A minibinder against acylphosphatase

This site on acylphosphatase posed a problem of mixed chemistry. A helix and neighboring loops presented sulfur-containing and aromatic side chains beside positive charges and exposed backbone, so a binder had to cover nonpolar surface without stranding polar groups. All structures and outcomes described here came from prediction, and none was measured.

Target sequence: MCVQRVVLLCFVLTMSDGGSAGTQLLSVDFEIFGHVQGVCFRMYTQKQGLQLGLVGWVKNTYSGTVVGQLQGPAPLVEDMKLWLSREGSPSSRISRASFSNQRSIDRLELCGFTTRF

Starting binder, 94 residues: DEAIERNYSKVQKLFLKVKKEKSKRDIRRGVRKIKRLIRKAGKQFKMEKDAEEYARKLDELVEESLGSGNFDKHKFLNRLDGIIDQLFFKIIQN

Folding the sequences together gives this model.
Amino acid sequence: MCVQRVVLLCFVLTMSDGGSAGTQLLSVDFEIFGHVQGVCFRMYTQKQGLQLGLVGWVKNTYSGTVVGQLQGPAPLVEDMKLWLSREGSPSSRISRASFSNQRSIDRLELCGFTTRF
Amino acid sequence: DEAIERNYSKVQKLFLKVKKEKSKRDIRRGVRKIKRLIRKAGKQFKMEKDAEEYARKLDELVEESLGSGNFDKHKFLNRLDGIIDQLFFKIIQN
């Protein structure tokens, strides 16, 4: 687990905000429904997560959905939730996005943003 | 972007056919077809070096998995899926 890399990022964010409490870290699980398999959705999710500086993972399910977990600063987690709900990969068609187990965390629990199989 | 997804879709179609194959001979044939599409994608996206590297990874996977008497098809398919995804992730990032 790459806790040390994330601790440095959180530390920088809190220091740059003039000594006030830093940005809250969130963890959230997701499941995305629609035409979301076979259209590179996992790869674009990984790309988007890395671009936003989030950690997490994404996987195809046998039931035809895409699931995963994302963690990071609350504003960026909210941006990613919107992307997962509204955009996705260019050829995807998202019918519904379900988010669950959203919780505040003291430190990131994952390393990088990966695709699982 | 749409060109990348079309190429990925074609490779995924072949992967699903390999998933259904029962004989080692037919699995080898399916992987050869996947390698051909990967090389074509490599040429189209100017990533021939990467496509050849990943084609070699597919050859190594086949020899490691199908060259012995103890074939674990589930493990083979997971590794095959991973190799394909790693290449296309590289293409998408380029």
């Amino acid at each position: 687990m790459c806790v040390q890399r994330v601790v440095l990022l959180c530390f920088v964010l809190t220091m740059s905000d003039g000594g006030s409490a830093g940005t809250q870290l969130l963890s959230v699980d997701f499941e995305i429904f629609g035409h979301v398999q076979g259209v590179c959705f996992r790869m674009y999710t990984q790309k988007q997560g890395l671009q936003l500086g989030l950690v997490g993972w994404v996987k195809n399910t046998y039931s035809g959905t895409v699931v995963g977990q994302l963690q990071g600063p609350a504003p960026l987690v909210e941006d990613m939730k919107l992307w997962l709900s509204r955009e996705g990969s260019p050829s995807s068609r998202i019918s519904r996005a379900s988010f669950s187990n959203q919780r505040s965390i003291d430190r990131l629990e994952l390393c990088g943003f990966t695709t699982r199989f | 972007d749409e060109a990348i997804e079309r190429n990925y879709s074609k490779v995924q179609k072949l992967f699903l056919k390999v998933k259904k194959e029962k004989s080692k001979r037919d699995i080898r044939r399916g992987v050869r077809k996947i390698k051909r599409l990967i090389r074509k994608a490599g040429k189209q996206f100017k990533m021939e070096k990467d496509a050849e590297e990943y084609a070699r990874k597919l050859d190594e996977l086949v020899e490691e998995s199908l060259g012995s008497g103890n074939f674990d098809k589930h493990k083979f398919l997971n590794r095959l899926d991973g190799i394909i995804d790693q290449l296309f992730f590289k293409i998408i990032q380029n």

The binder approached with its first and fourth helices. Helix 1 lay against the target loops around Cys40 and Pro90, while helix 4 crossed the target's Arg42, Met43, Lys47 and Phe117. Each round altered the best design so far and was judged against it.

Round 1 made p.Glu5Val in helix 1, where the glutamate had touched the target's Cys40 and Pro90 and hydrogen-bonded to Ser91. The variant ranked far better and was kept. Valine gave up those bonds but nestled against target Val39, Cys40 and Pro90, and binder Ser9 gained a hydrogen bond to the target's Gly38 backbone. A compact nonpolar group probably suited this patch better than a charge.

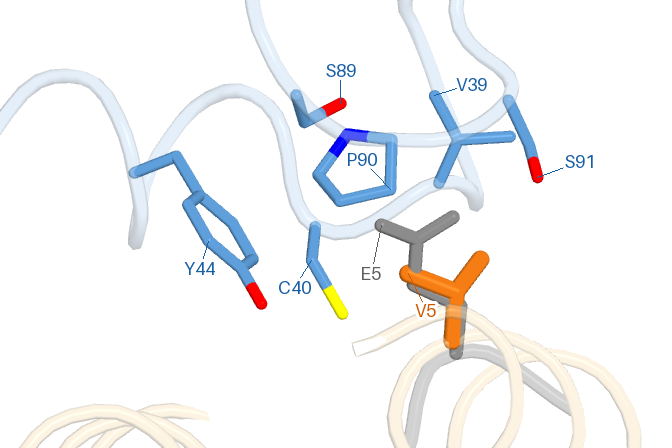
The p.Glu5Val substitution near target Val39, Cys40 and Pro90, with the old side chain gray, the new one orange and target residues blue. Only one of the repeated predictions is pictured each time, with dashes for its possible hydrogen bonds; the discussion ignores those that don't recur across predictions.

Round 2 tried p.Asp1Ser + p.Gln93Met. The N-terminal aspartate had hydrogen-bonded to target Tyr44 and touched Pro90, and the helix 4 glutamine had grazed target Lys47. The pair was predicted to stabilize the complex and was carried forward. Ser1 bonded to Tyr44 through its own backbone, while Met93 lay against Lys47, plausibly covering the lysine's hydrocarbon stem.

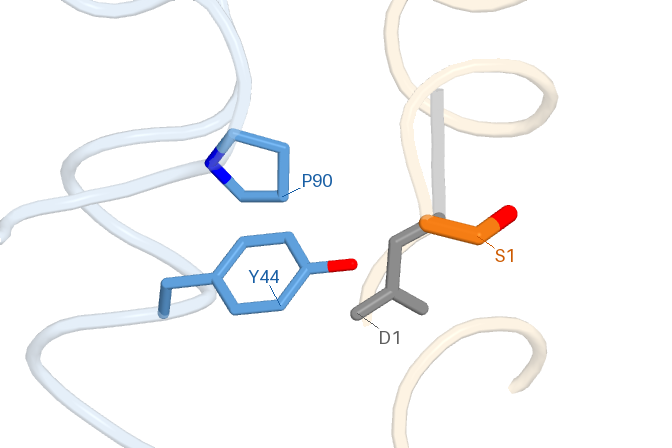
The p.Asp1Ser substitution beside target Tyr44 and Pro90.

In round 3, p.Val5Pro + p.Asp81Glu changed the valine on the target's Val39 patch and the helix 4 aspartate that formed a salt bridge with target Arg42. This ranked worse and was dropped. Glu81 preserved the bridge, but Pro5 reached only target Pro90, and binder Ser9 lost its hydrogen bond. Proline, lacking a backbone amide hydrogen, may have disturbed the helix, though its effect was not isolated.

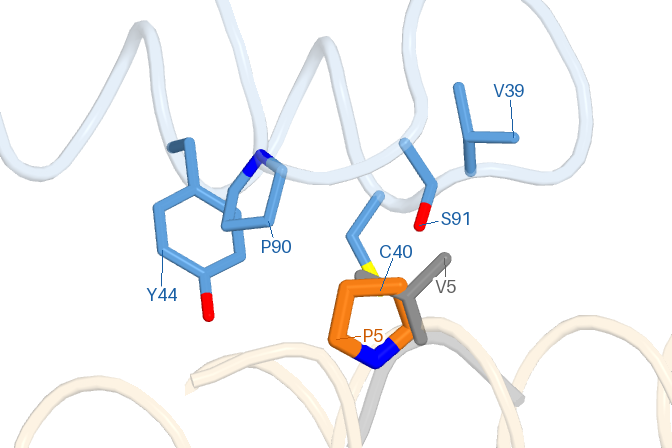
The p.Val5Pro substitution near target Val39, Cys40 and Pro90.

Round 4 introduced p.Asp81Phe + p.Met93Trp, replacing the partners of target Arg42 and Lys47. By the model, binding became far less likely. Trp93 extended to target Leu50 and Gln51, while Phe81 rested on Arg42 and Phe117 with no salt bridge, and the binder's Ser9 bond disappeared. The added surface apparently could not repay the lost polar interactions.

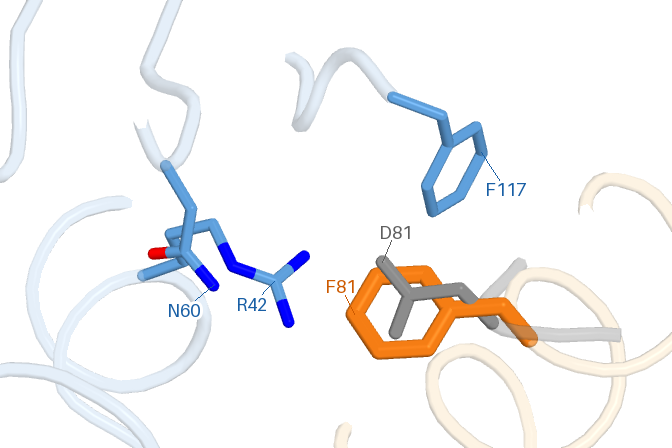
The p.Asp81Phe substitution among target Arg42, Asn60 and Phe117.

Round 5 tested p.Val5Leu alone, at the contact with target Val39, Cys40 and Pro90. It ranked worse. Leucine missed Val39, and the hydrogen bonds from binder Tyr8 to target Arg42 and from binder Ser9 to target Gly38 both vanished. Shape seemed to matter as well as hydrophobicity, with the longer side chain perhaps shifting helix 1.

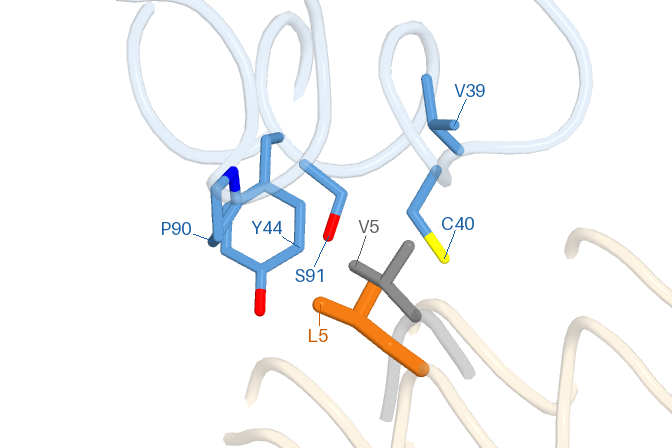
The p.Val5Leu substitution facing target Val39, Cys40 and Pro90.

Round 6 applied p.Ser1Tyr to the residue whose backbone bonded to target Tyr44. The change was predicted to destabilize the complex greatly. The bond was gone and the ring only brushed target Tyr44 and Pro90, suggesting that a bulky terminus could not settle there.

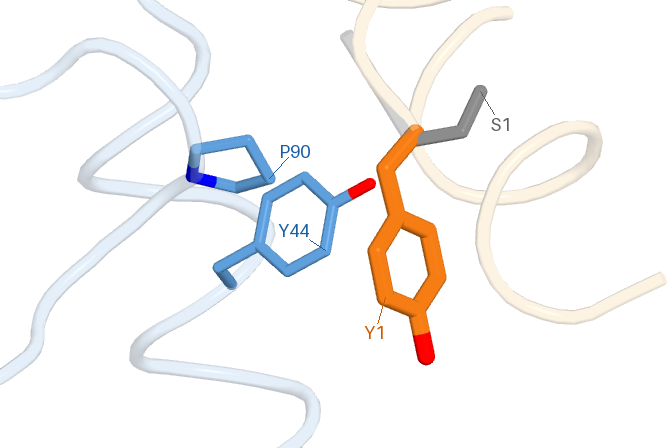
The p.Ser1Tyr substitution beside target Tyr44 and Pro90.

In round 7, p.Ser1Asp returned the same Tyr44 partner to its starting identity. The ranking was essentially unchanged, and serine stayed. Aspartate hydrogen-bonded to target Tyr44 and touched Pro90, so either small polar residue seemed to serve. This pointed to Met93 as the likelier source of the gain in round 2.

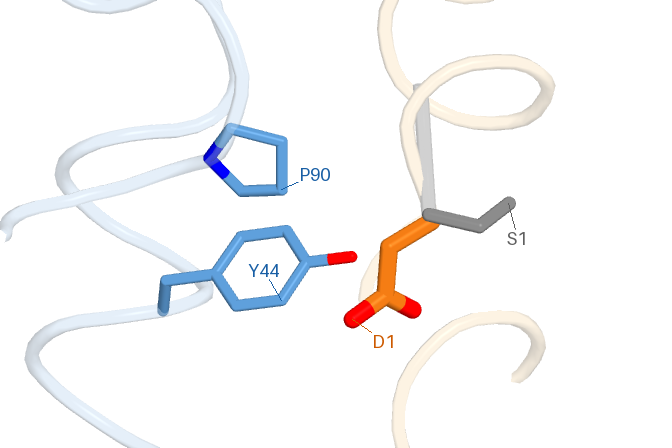
The p.Ser1Asp substitution beside target Tyr44 and Pro90.

Round 8 combined p.Glu2His + p.Ile92Phe. The glutamate had skimmed target Pro90 and Ser91, and the helix 4 isoleucine had sat on target Cys40, Met43 and Tyr44. The result ranked far worse. His2 found no lasting contact, Phe92 traded Cys40 for Lys47, and binder Val5 and Tyr8 lost part of their packing. The larger ring may have wedged helix 1 away from the target.

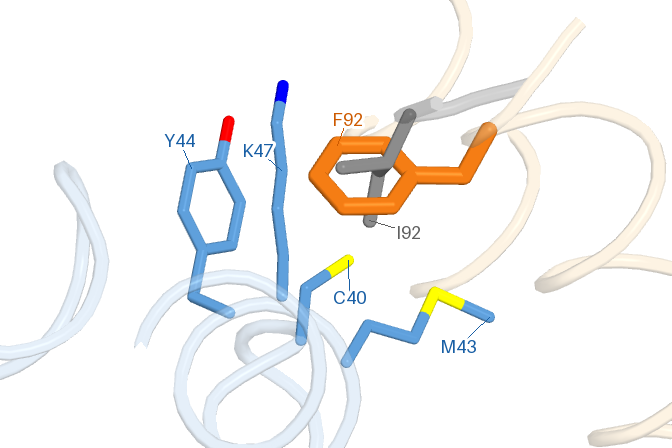
The p.Ile92Phe substitution among target Cys40, Met43, Tyr44 and Lys47.

Round 9 made p.Asp81Phe + p.Gly82Ile, at the salt bridge to target Arg42 and an adjacent glycine just within reach of target Phe117. The model rated this variant far less likely to bind. The binder adopted a different pose, with Phe81 on target Asn60, Thr61 and Tyr62 and Ile82 on Phe117. Removing the charge while adding bulk probably undermined the original arrangement.

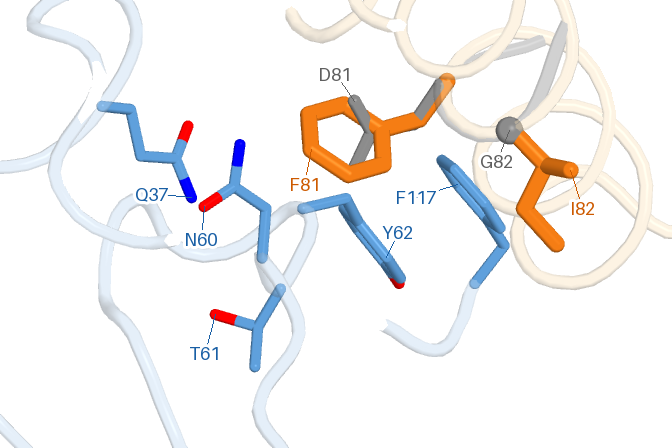
The p.Asp81Phe + p.Gly82Ile substitutions near target Asn60, Thr61, Tyr62 and Phe117, with the old binder laid onto the new pose.

In round 10, p.Val5Pro + p.Ser9Ala replaced the residues that met target Val39 and the Gly38 backbone. A large destabilization was predicted. Proline again touched only target Pro90, and alanine, having no hydroxyl to offer, scarcely met Gly38. Helix 1 had presumably lost much of its hold on that loop.

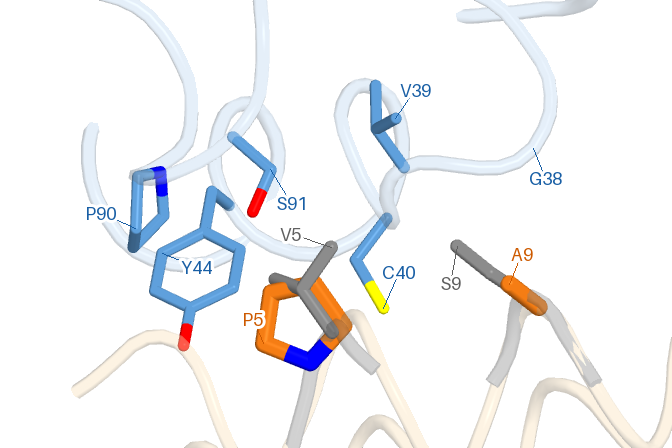
The p.Val5Pro + p.Ser9Ala substitutions along target Gly38, Val39, Cys40 and Pro90.

Round 11 tried p.Ser1Leu + p.Val5Ile, at the bond to target Tyr44 and the Val39 patch. It ranked far worse. Leu1 touched target Pro90 but lost the bond, whereas Ile5 retained valine's partners and added Ser91. The terminal loss echoed round 6, although crowding by isoleucine could also have contributed.

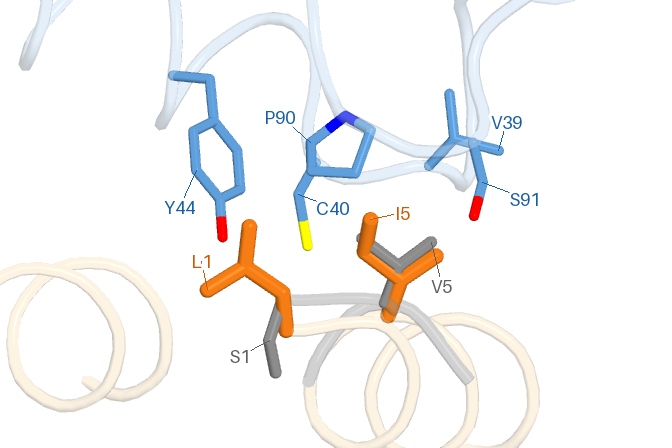
The p.Ser1Leu + p.Val5Ile substitutions near target Val39, Tyr44, Pro90 and Ser91.

Round 12 brought p.Asn78Phe + p.Phe89Asn to helix 4. The asparagine had lightly touched target Phe117, and the phenylalanine had covered target Met43, Gln46 and Lys47. Binding was far less likely by the model, which could not place the binder reliably. Losing the ring at position 89 was a plausible cause, but there were no dependable contacts to confirm it.

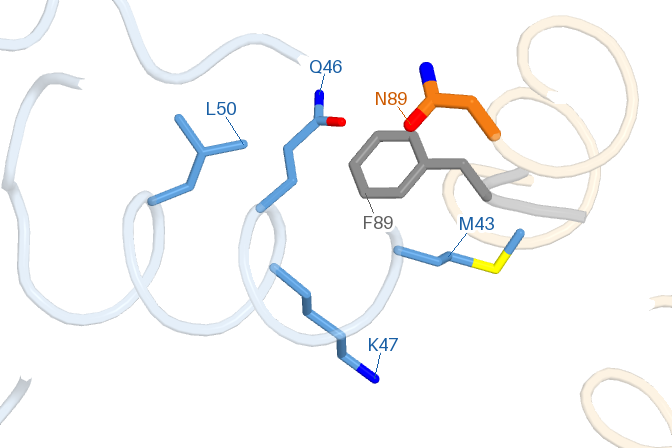
The p.Phe89Asn substitution with target Met43, Gln46, Lys47 and Leu50.

In round 13, p.Phe89His alone changed that ring on the target helix. The design ranked far worse. Histidine still met target Met43 and Gln46 but not Lys47, suggesting that a smaller, more polar ring covered this surface poorly.

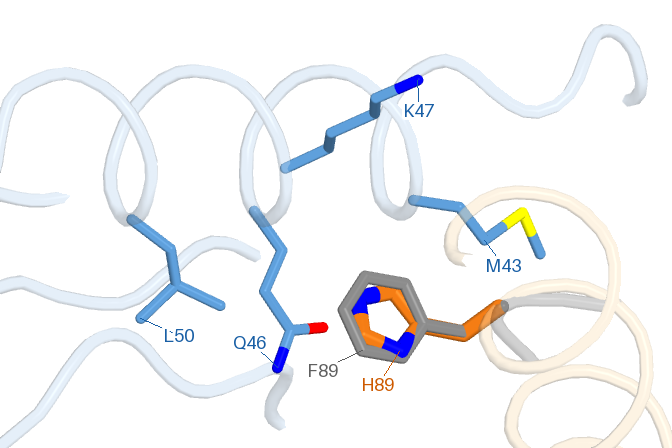
The p.Phe89His substitution with target Met43, Gln46, Lys47 and Leu50.

Round 14 paired p.Val5Tyr + p.Asp85Ile. The valine had occupied the target's Val39 patch, while the helix 4 aspartate had formed another salt bridge to target Arg42 and touched Met43 and Phe117. The pair was predicted to destabilize the complex severely, and no trustworthy pose emerged. Tyrosine may have been too large for the patch, but the two effects could not be separated.

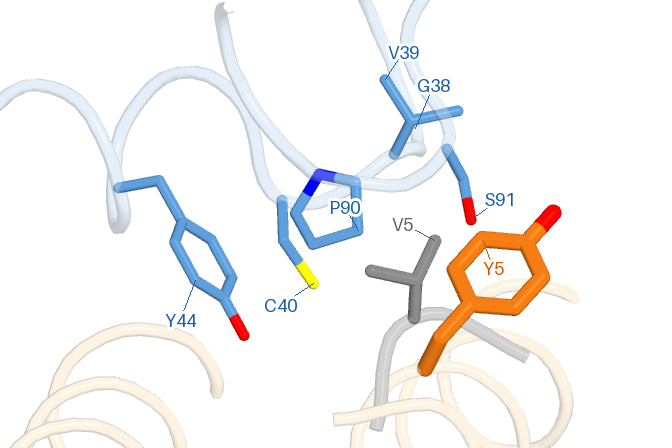
The p.Val5Tyr substitution with target Val39, Cys40 and Pro90.

Round 15 made p.Gln12Tyr + p.Asp85Gly, replacing a helix 1 glutamine that lay against target Gly38 and the same bridging aspartate. This ranked better and became the best design so far. Tyr12 stayed on Gly38, while Gly85 lost the bridge and only grazed target Met43 and Phe117. The contacts did not explain the gain, and neither substitution could be credited alone.

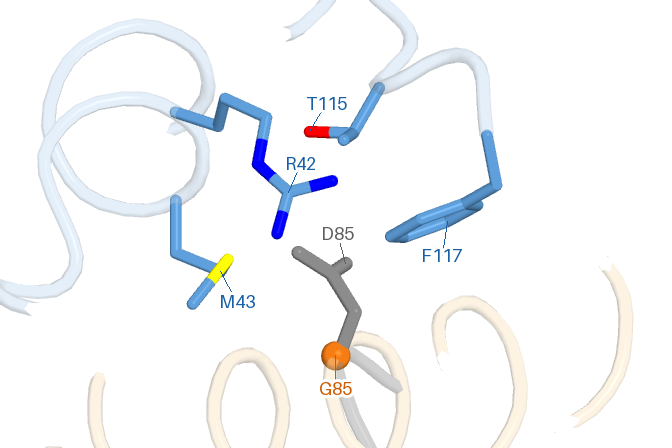
The p.Asp85Gly substitution near target Arg42, Met43 and Phe117.

Round 16 tested p.Tyr8Lys + p.Asp81Gly. The tyrosine had spanned target Gly38, Val39, Cys40 and Met43 and hydrogen-bonded to Arg42, with which the aspartate made the remaining salt bridge. The model found the variant far less likely to bind and gave it no reliable placement. Stripping Arg42 of both partners while bringing a positive charge nearby was probably costly.

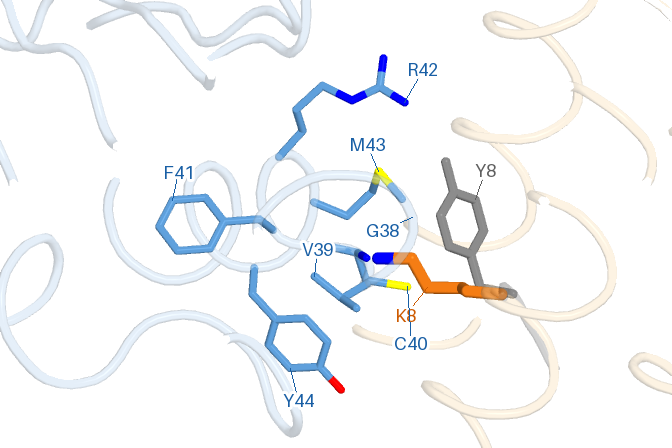
The p.Tyr8Lys substitution near target Gly38, Cys40, Arg42 and Met43, with the variant laid onto the earlier design's pose.

In round 17, p.Ile4Glu + p.Val5Glu changed an isoleucine at the fringe of target Tyr44 and the valine on the Val39 patch. The variant ranked worse and was set aside. Glu4 remained peripheral, and Glu5 regained its hydrogen bonds to target Ser91. However, binder positions 5 and 8 left target Val39 and Ser9 lost its bond to Gly38, which suggested that a close fit to this loop was worth more.

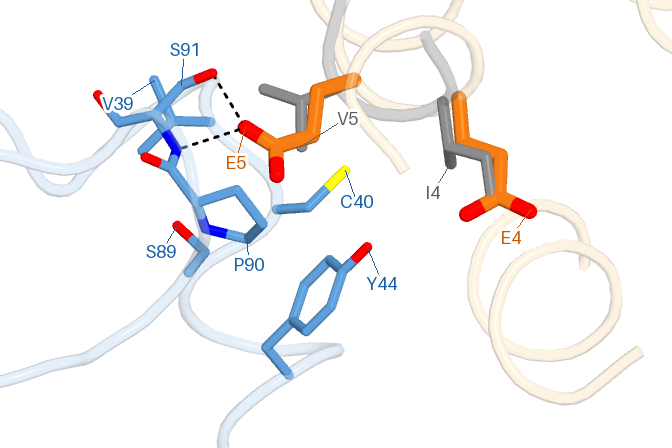
The p.Ile4Glu + p.Val5Glu substitutions near target Val39, Tyr44, Pro90 and Ser91.

The best design overall came from round 15 and carried p.Asp1Ser + p.Glu5Val + p.Gln12Tyr + p.Asp85Gly + p.Gln93Met. It ranked far better than the start, and its interface was predicted with confidence.

Final sequence: SEAIVRNYSKVYKLFLKVKKEKSKRDIRRGVRKIKRLIRKAGKQFKMEKDAEEYARKLDELVEESLGSGNFDKHKFLNRLDGIIGQLFFKIIMN

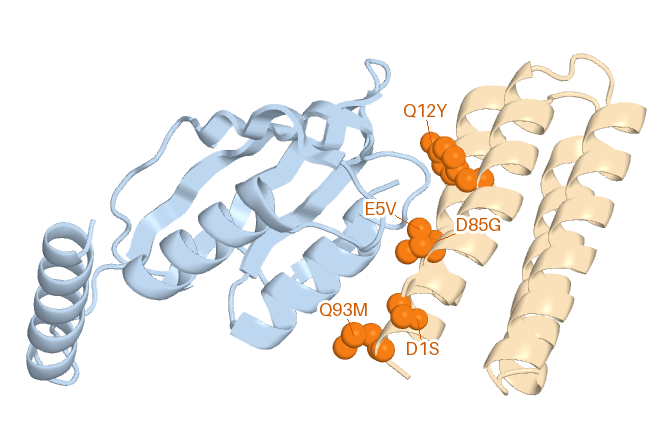
The whole final complex, with the target pale blue, the binder pale orange and side chains that differ from the start as orange spheres.

Along helix 1, the predictions favored a snug fit to the target's Gly38 to Cys40 loop. That meant valine at binder position 5, accompanied by Tyr8 and the Ser9 hydroxyl, although those two were never varied alone. Every variant with a larger, charged or proline residue at position 5 fared worse. Position 1 did best with a small polar residue that allowed a hydrogen bond to target Tyr44.

Along helix 4, the favored designs had aspartate at position 81 for target Arg42, phenylalanine at 89 and isoleucine at 92 around target Met43, and methionine at 93 against target Lys47. The acid at 85 was dispensable, at least alongside Tyr12. The predictions argued against a polar residue at 89 and, on the weaker evidence of paired substitutions, against removing the charge at 81 or putting large rings at 92 and 93.